# Substitutions in a minibinder against a MarR family regulator

How can a small helical protein cover a surface that is part oil and part charge? The target, a bacterial DNA-binding transcriptional regulator of the MarR family, presents leucines, alanines and aromatic rings alongside basic side chains and exposed backbone. A binder has to fit the nonpolar parts while compensating any polar groups it strips of water.

Target sequence: MSEIEKIDEVIHGRLRLAIMAYLANAESGSFNELMDALGASKGNLSVQIRKLEDAGYIEVDKRIVARKTLTTCRLTKDGKAAFRTYLDNLTSMLGLPTPK

Starting minibinder, 93 residues: NKMLEKLLKLLRKWLKAKTDKEIRKLIEEAQKLMKEAIEEIKKEGEEMRRKLRMILMSVYIQYLVALLELMGLGGETDEQEEERERREREHHQ

Predicted structure:
Amino acid sequence: MSEIEKIDEVIHGRLRLAIMAYLANAESGSFNELMDALGASKGNLSVQIRKLEDAGYIEVDKRIVARKTLTTCRLTKDGKAAFRTYLDNLTSMLGLPTPK
Amino acid sequence: NKMLEKLLKLLRKWLKAKTDKEIRKLIEEAQKLMKEAIEEIKKEGEEMRRKLRMILMSVYIQYLVALLELMGLGGETDEQEEERERREREHHQ
């Protein structure tokens, strides 16, 4: 099986990868924090977060705080494992040592 | 912090880059900036070091993807993915 066939297509999206990388280093990230850090539109960010949630890679918590919705994302155990596997595959395809 | 702003700006440019010319320019910029960031991290307090490491890792991962993309192994852009999904919805109606 070629290395490209092993690459996780859910993670291999540009914005989805950026979201995963951000959350791998933070305990959590709010929707607004992600939008600001990544320079993403609200619509596109919402779509990509849903795709990651549907894959089971992130969990999304929606709470009402001060009469406003606060959306917070964090990696699940599966998401952390899938991200590590993704990085291993990526570096292997490039002939590079694992980054972390 | 100016280094943090530079890294975030580069990351945002990466997410929007479309052409091989843009990607090659960003690869060169990333190589230079990552070398500078590694040295600047050593000079910062613990909280700023944590922030810088977080964004630097994101830049590095995008740099690796850019290398892969120039080899013809990149994934779909968000726009390409949205277009494919739109076409799929139209064919199911």
């Amino acid at each position: 099986m070629s290395e490209i066939e092993k690459i996780d297509e859910v993670i291999h999206g540009r914005l989805r990868l950026a979201i995963m990388a951000y959350l791998a280093n933070a305990e959590s990230g709010s929707f607004n924090e992600l939008m600001d850090a990544l320079g993403a539109s609200k619509g596109n960010l919402s779509v990509q977060i849903r795709k990651l949630e549907d894959a089971g890679y992130i969990e999304v918590d929606k709470r009402i705080v001060a009469r406003k919705t606060l959306t917070t994302c964090r990696l699940t155990k599966d998401g952390k494992a899938a991200f590590r596997t993704y990085l291993d595959n990526l570096t292997s395809m490039l002939g590079l040592p694992t980054p972390k | 912090n100016k280094m943090l702003e530079k890294l975030l700006k580069l990351l945002r440019k990466w997410l929007k880059a479309k052409t091989d010319k843009e990607i090659r320019k960003l690869i060169e910029e990333a190589q230079k900036l990552m070398k500078e960031a590694i040295e600047e991290i050593k000079k910062e307090g613990e909280e700023m070091r944590r922030k810088l490491r977080m964004i630097l890792m994101s830049v590095y991962i995008q740099y690796l993807v850019a290398l892969l993309e120039l080899m013809g192994l990149g994934g779909e852009t968000d726009e390409q993915e949205e277009e494919r999904e739109r076409r799929e919805r139209e064919h199911h109606q």

Every structure and outcome described here is computed rather than measured. Each variant is made from, and compared with, the working design, meaning the best one so far.

## L68Y

Q: Leu68, on binder helix 3, rests against the target's Leu90, Met93 and Leu94. What does tyrosine do here?

A: The variant is a poorer predicted binder, so Leu68 stays. No reliable pose emerges from which to read contacts, but a bulky ring with a hydroxyl probably fits this nonpolar patch badly.

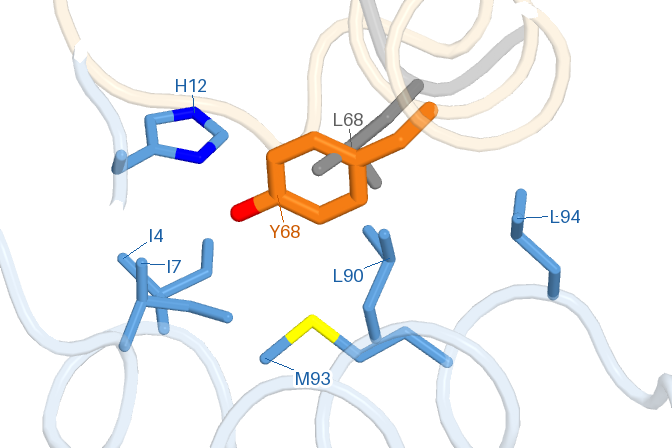
L68Y near target Leu90, Met93 and Leu94, with the old side chain in gray, the new one in orange and target residues in blue. The close-ups each come from a single predicted structure, whose polar contacts are dashed; some don't hold up in repeat predictions, and the text doesn't count them.

## L11D

Q: Leu11, on binder helix 1, lies against target Leu38. How does aspartate fare in its place?

A: Predicted affinity falls, and Leu11 is kept. The binder cannot be placed with confidence. A likely cause is the cost of dehydrating a carboxylate against leucine, which offers it no polar partner.

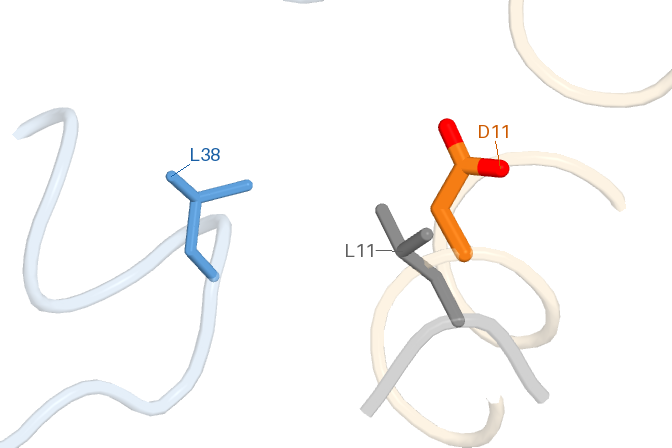
L11D beside target Leu38.

## W14M/S58T

Q: Binder Trp14, on helix 1, grazes target Arg14, while binder Ser58, on helix 3, just reaches target Ala21 and Tyr22. What follows from methionine at 14 and threonine at 58?

A: The pair is predicted to bind better and enters the working design. Binder Met14 makes a backbone hydrogen bond to target Arg14, and Thr58 settles against target Ala18 and Ala21, although binder Leu15 loses contact with target Leu15. Threonine's extra methyl may fill space over the small alanines, but neither substitution can be credited alone.

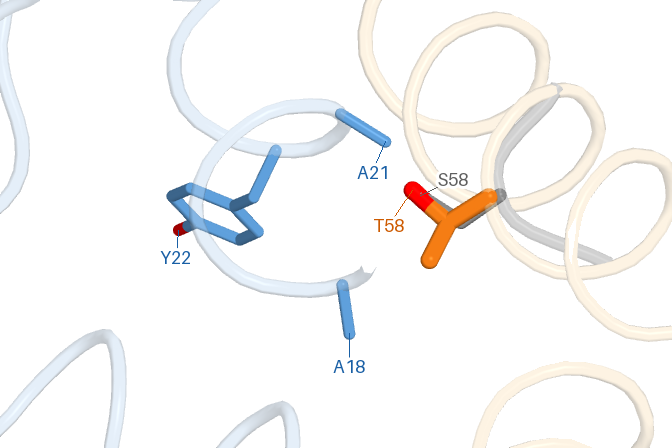
S58T with target Ala18, Ala21 and Tyr22.

## V65N

Q: In the working design, Val65 on helix 3 only brushes the target's Leu17, Tyr86 and Leu90. What is the effect of asparagine?

A: Predicted affinity rises sharply, and Asn65 is carried forward. It packs against target Leu17, with no hydrogen bond to the target evident. These contacts do not explain so large a gain from a polar side chain.

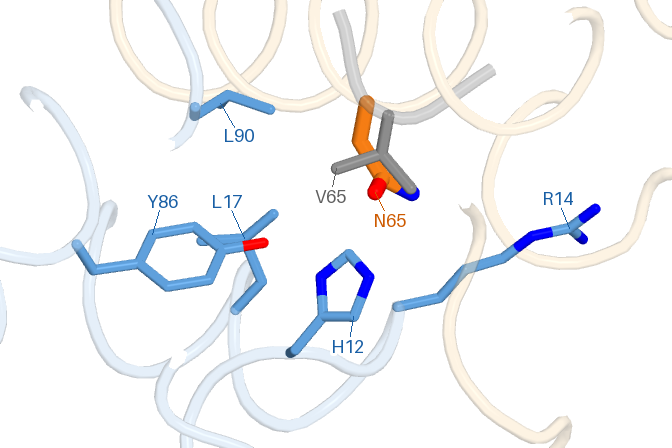
V65N among target His12, Arg14, Leu17, Tyr86 and Leu90.

## T58K

Q: Binder Thr58 sits against target Ala21. What happens when it becomes lysine?

A: This is expected to be a much weaker binder, so Thr58 remains. The binder adopts a different pose, in which Lys58 has no consistent partner on the target. A long, charged side chain probably cannot be accommodated where the helices approach so closely.

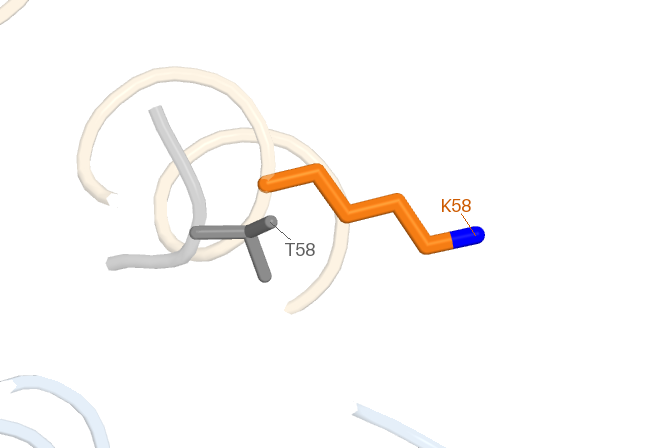
T58K, with the earlier binder overlaid on the variant's pose and no target residues drawn.

## M54I

Q: Met54, on binder helix 3, contacts target Tyr22, Asn25 and Ala26. How does isoleucine compare?

A: The calculation favors it, and Ile54 joins the working design. It touches the same target residues, so new partners are not the explanation. A shorter, branched side chain may lose less freedom on binding than flexible methionine does.

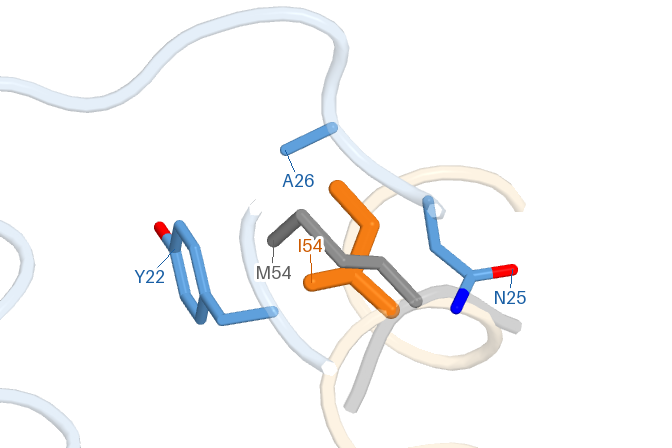
M54I with target Tyr22, Asn25 and Ala26.

## E69Q

Q: Glu69, on binder helix 3, forms a salt bridge with target Arg14. What comes of swapping it for neutral glutamine?

A: Predicted affinity is about unchanged, and Glu69 stays. Gln69 hydrogen-bonds to the same arginine. Elsewhere, a backbone hydrogen bond to that arginine is lost from binder Leu15 and gained at binder Gly75, while binder Arg12 and Leu15 pick up packing with target Leu38 and Leu15, respectively. A neutral partner seems sufficient, though these shifts may also compensate.

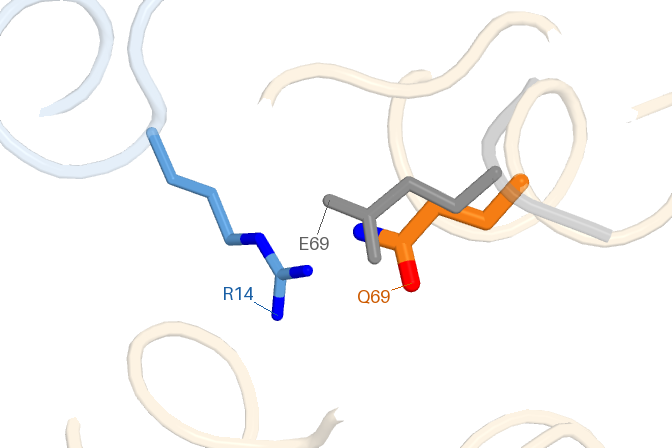
E69Q beside target Arg14.

## L73F

Q: Leu73, in a binder loop, touches target Ile4 and makes a backbone hydrogen bond to target His12. What does phenylalanine change?

A: The variant is predicted to bind about as well, so Leu73 is retained. Phe73 keeps both interactions and also reaches target Met93. An added contact does not necessarily raise predicted affinity.

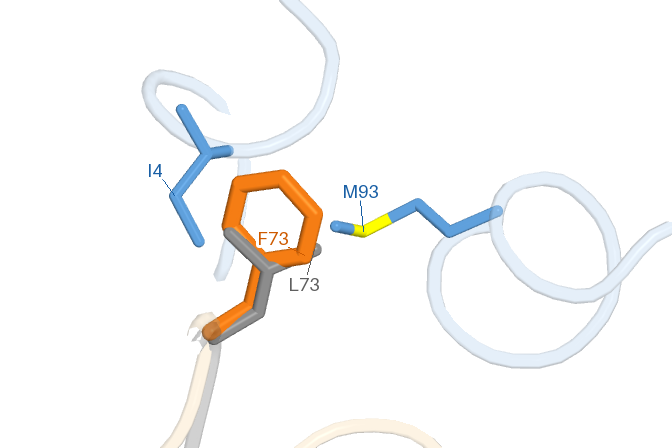
L73F with target Ile4 and Met93.

## K16D

Q: Lys16, on binder helix 1, makes glancing contact with target Arg14 and Gly39. What happens when aspartate reverses its charge?

A: The calculation has no clear preference, and Lys16 stays. Asp16 only skims target Arg14 and forms no salt bridge, which suggests that this position is peripheral.

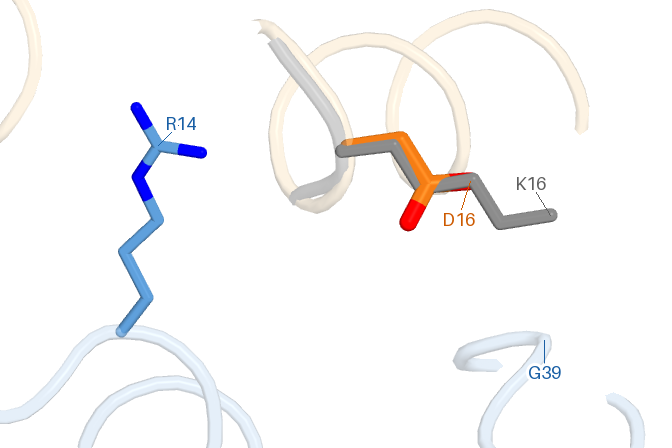
K16D near target Arg14 and Gly39.

## I54T/T58I

Q: Binder Ile54 covers target Tyr22, Asn25 and Ala26, and binder Thr58 meets target Ala18 and Ala21. What if the two exchange side chains?

A: The exchange is disfavored by the calculation and is dropped. Thr54 hydrogen-bonds to target Asn25 but leaves Ala26, while Ile58 adds target Tyr22. Among wider shifts, binder Glu76 and Thr77 engage target Arg14 as Glu69 loses its salt bridge, and binder Leu11 and Ile61 part from target Leu38 and Ala21, respectively. Either added polarity at 54 or added bulk at 58 could be responsible.

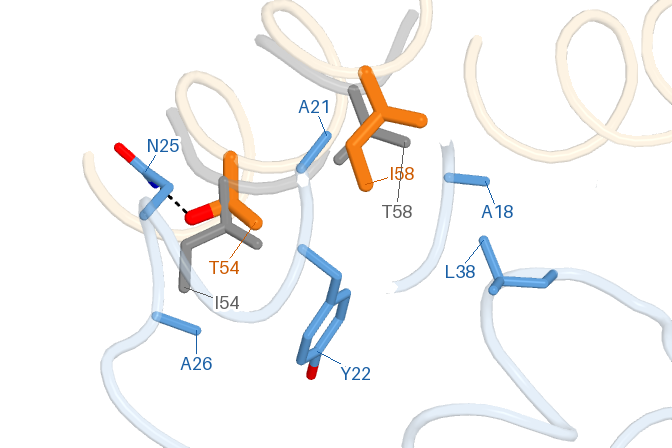
I54T/T58I with target Ala18, Ala21, Tyr22, Asn25 and Ala26.

## I54V

Q: Binder Ile54 lies on target Tyr22, Asn25 and Ala26. How does valine, one carbon smaller, fare?

A: Predicted affinity holds roughly level, and Ile54 is kept. Val54 reaches the same residues, consistent with a compact, branched, nonpolar shape mattering more than the extra carbon.

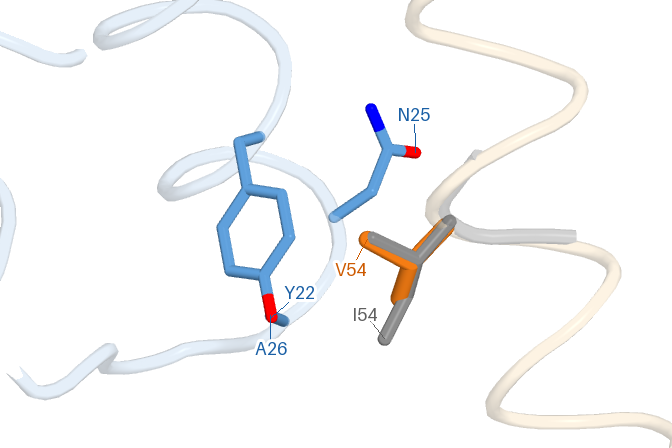
I54V with target Tyr22, Asn25 and Ala26.

## I61Y/L68T

Q: On binder helix 3, Ile61 nestles among target Leu17, Ala21, Phe83 and Leu87, and Leu68 meets target Leu90, Met93 and Leu94. What do tyrosine at 61 and threonine at 68 do together?

A: They give a poorer predicted binder, and neither is adopted. Both keep their predecessors' partners. Binder Leu73 gains contact with target Met93 but loses its hydrogen bond to target His12, and binder Asp78 loses its own to target Asn44. Hydroxyls and altered shapes may suit these nonpolar patches less well, though the two effects cannot be separated.

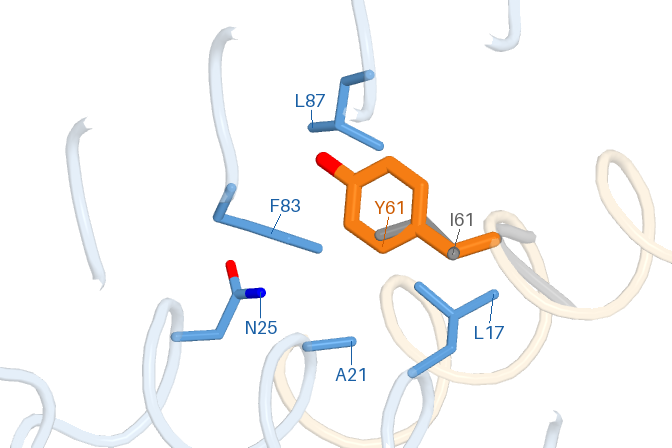
I61Y among target Leu17, Ala21, Phe83 and Leu87.

## Y60F

Q: Tyr60, on binder helix 3, leans on target Pro99. What results from removing its hydroxyl?

A: The variant is a comparable predicted binder, and Tyr60 stays. Phe60 touches the proline only lightly, so neither the hydroxyl nor close packing there appears essential.

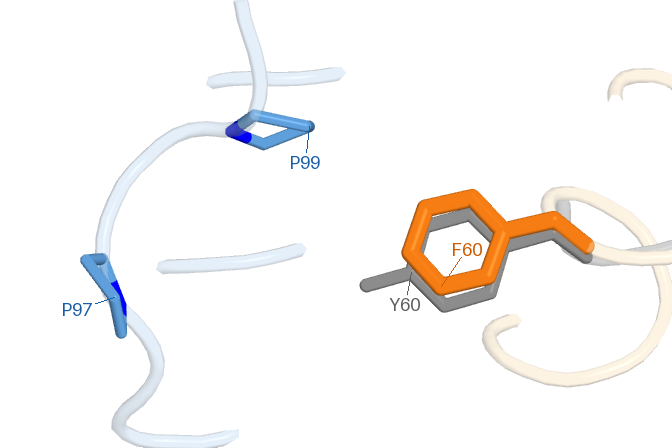
Y60F near target Pro97 and Pro99.

## L11V/I61W

Q: Binder Leu11 contacts target Leu38, and binder Ile61 contacts target Leu17, Ala21, Phe83 and Leu87. How does the design fare with valine at 11 and tryptophan at 61?

A: It is predicted to bind far worse, and both substitutions are discarded. Val11 still touches target Leu38. Trp61 keeps target Ala21 and Leu87 but trades Leu17 and Phe83 for Pro99. Binder Thr58 loses target Ala21, although binder Arg12 and Leu15 gain some packing. The indole may be too large for the pocket, but a cost from valine cannot be excluded.

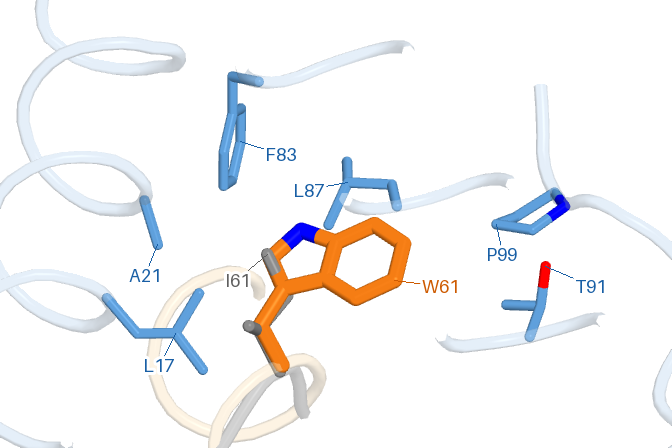
I61W with target Leu17, Ala21, Phe83, Leu87 and Pro99.

## R12E/K16R

Q: On binder helix 1, Arg12 hydrogen-bonds to the backbone of target Asp36 and Ala37 and rests on Gly39, while Lys16 grazes target Arg14 and Gly39. What is the result of glutamate at 12 and arginine at 16?

A: This variant is expected to be a weaker binder and is set aside. Glu12 retains only the contact with target Gly39, and Arg16 hydrogen-bonds to that glycine's backbone. Glutamate cannot donate hydrogen bonds to carbonyls as arginine does, a plausible cause that this pair does not isolate.

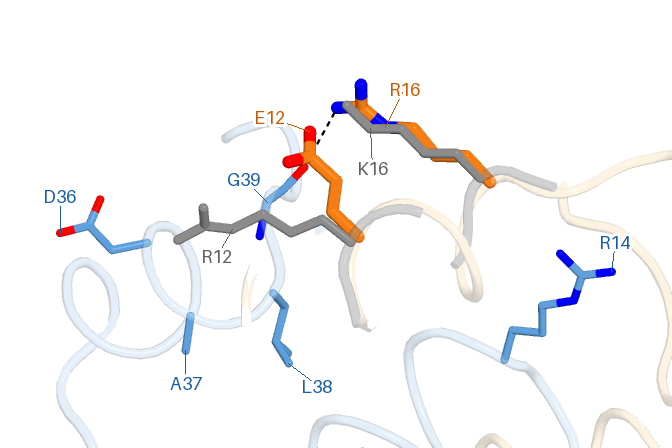
R12E/K16R with target Arg14, Asp36, Ala37 and Gly39.

## L64H

Q: Leu64, on binder helix 3, sits against target Leu90 and Leu94. How does histidine compare?

A: Predicted affinity falls steeply, so Leu64 stays. The calculation finds no dependable pose. A flat, polar imidazole is probably a poor match for the two leucines.

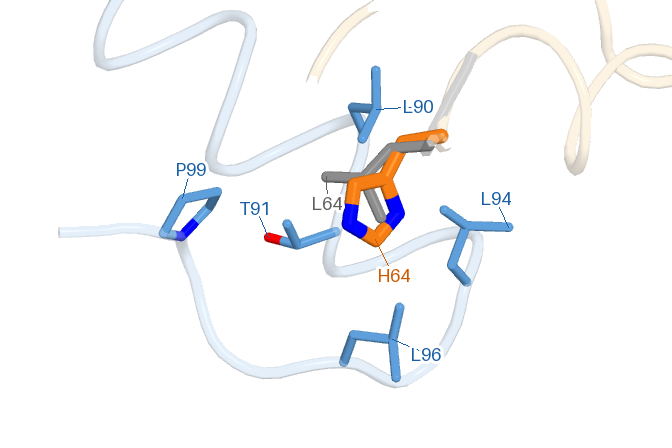
L64H overlaid on the working design's pose, near target Leu90, Thr91 and Leu94.

## W14M/M54I/S58T/V65N

The best design overall carries these substitutions. It is a far better predicted binder than the start, and its interface is modelled with confidence.

Final sequence: NKMLEKLLKLLRKMLKAKTDKEIRKLIEEAQKLMKEAIEEIKKEGEEMRRKLRIILMTVYIQYLNALLELMGLGGETDEQEEERERREREHHQ

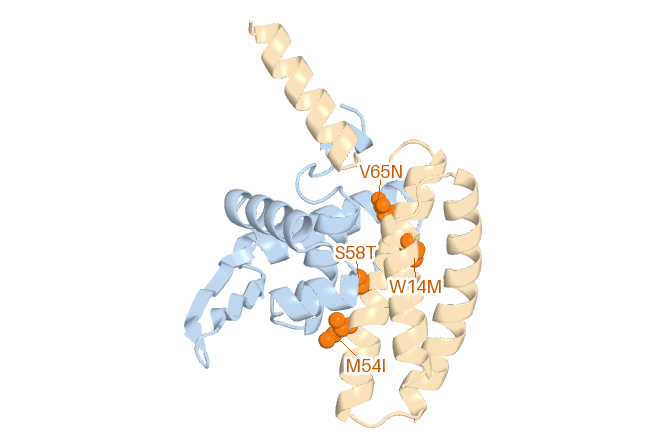
The whole final complex, with the target in pale blue, the binder in pale orange and side chains that differ from the start as orange spheres.

## What this target wants from a binder

The predictions favor an aliphatic face on binder helix 3, with Ile61 against target Leu17, Ala21, Phe83 and Leu87, and binder Leu64 and Leu68 over target Leu90 and Leu94. Along the same helix they favor isoleucine or valine at 54 and, for unclear reasons, asparagine at 65. Compact Thr58 is favored together with binder Met14.

On binder helix 1, the preferred arrangement has Leu11 on target Leu38 and binder Arg12 donating hydrogen bonds to the target backbone. Binder Glu69 pairs with target Arg14, though glutamine serves about equally, and binder Glu81 bridges to target Arg16 and Lys51, an interaction no variant tests. Binder positions 16, 60 and 73 tolerate the single substitutions tried.

The calculations argue against aspartate at binder position 11, lysine at 58, histidine at 64 and tyrosine at 68. Less certainly, because the evidence comes from paired substitutions, they also disfavor large aromatics at 61, glutamate at 12 and exchanging the side chains at 54 and 58.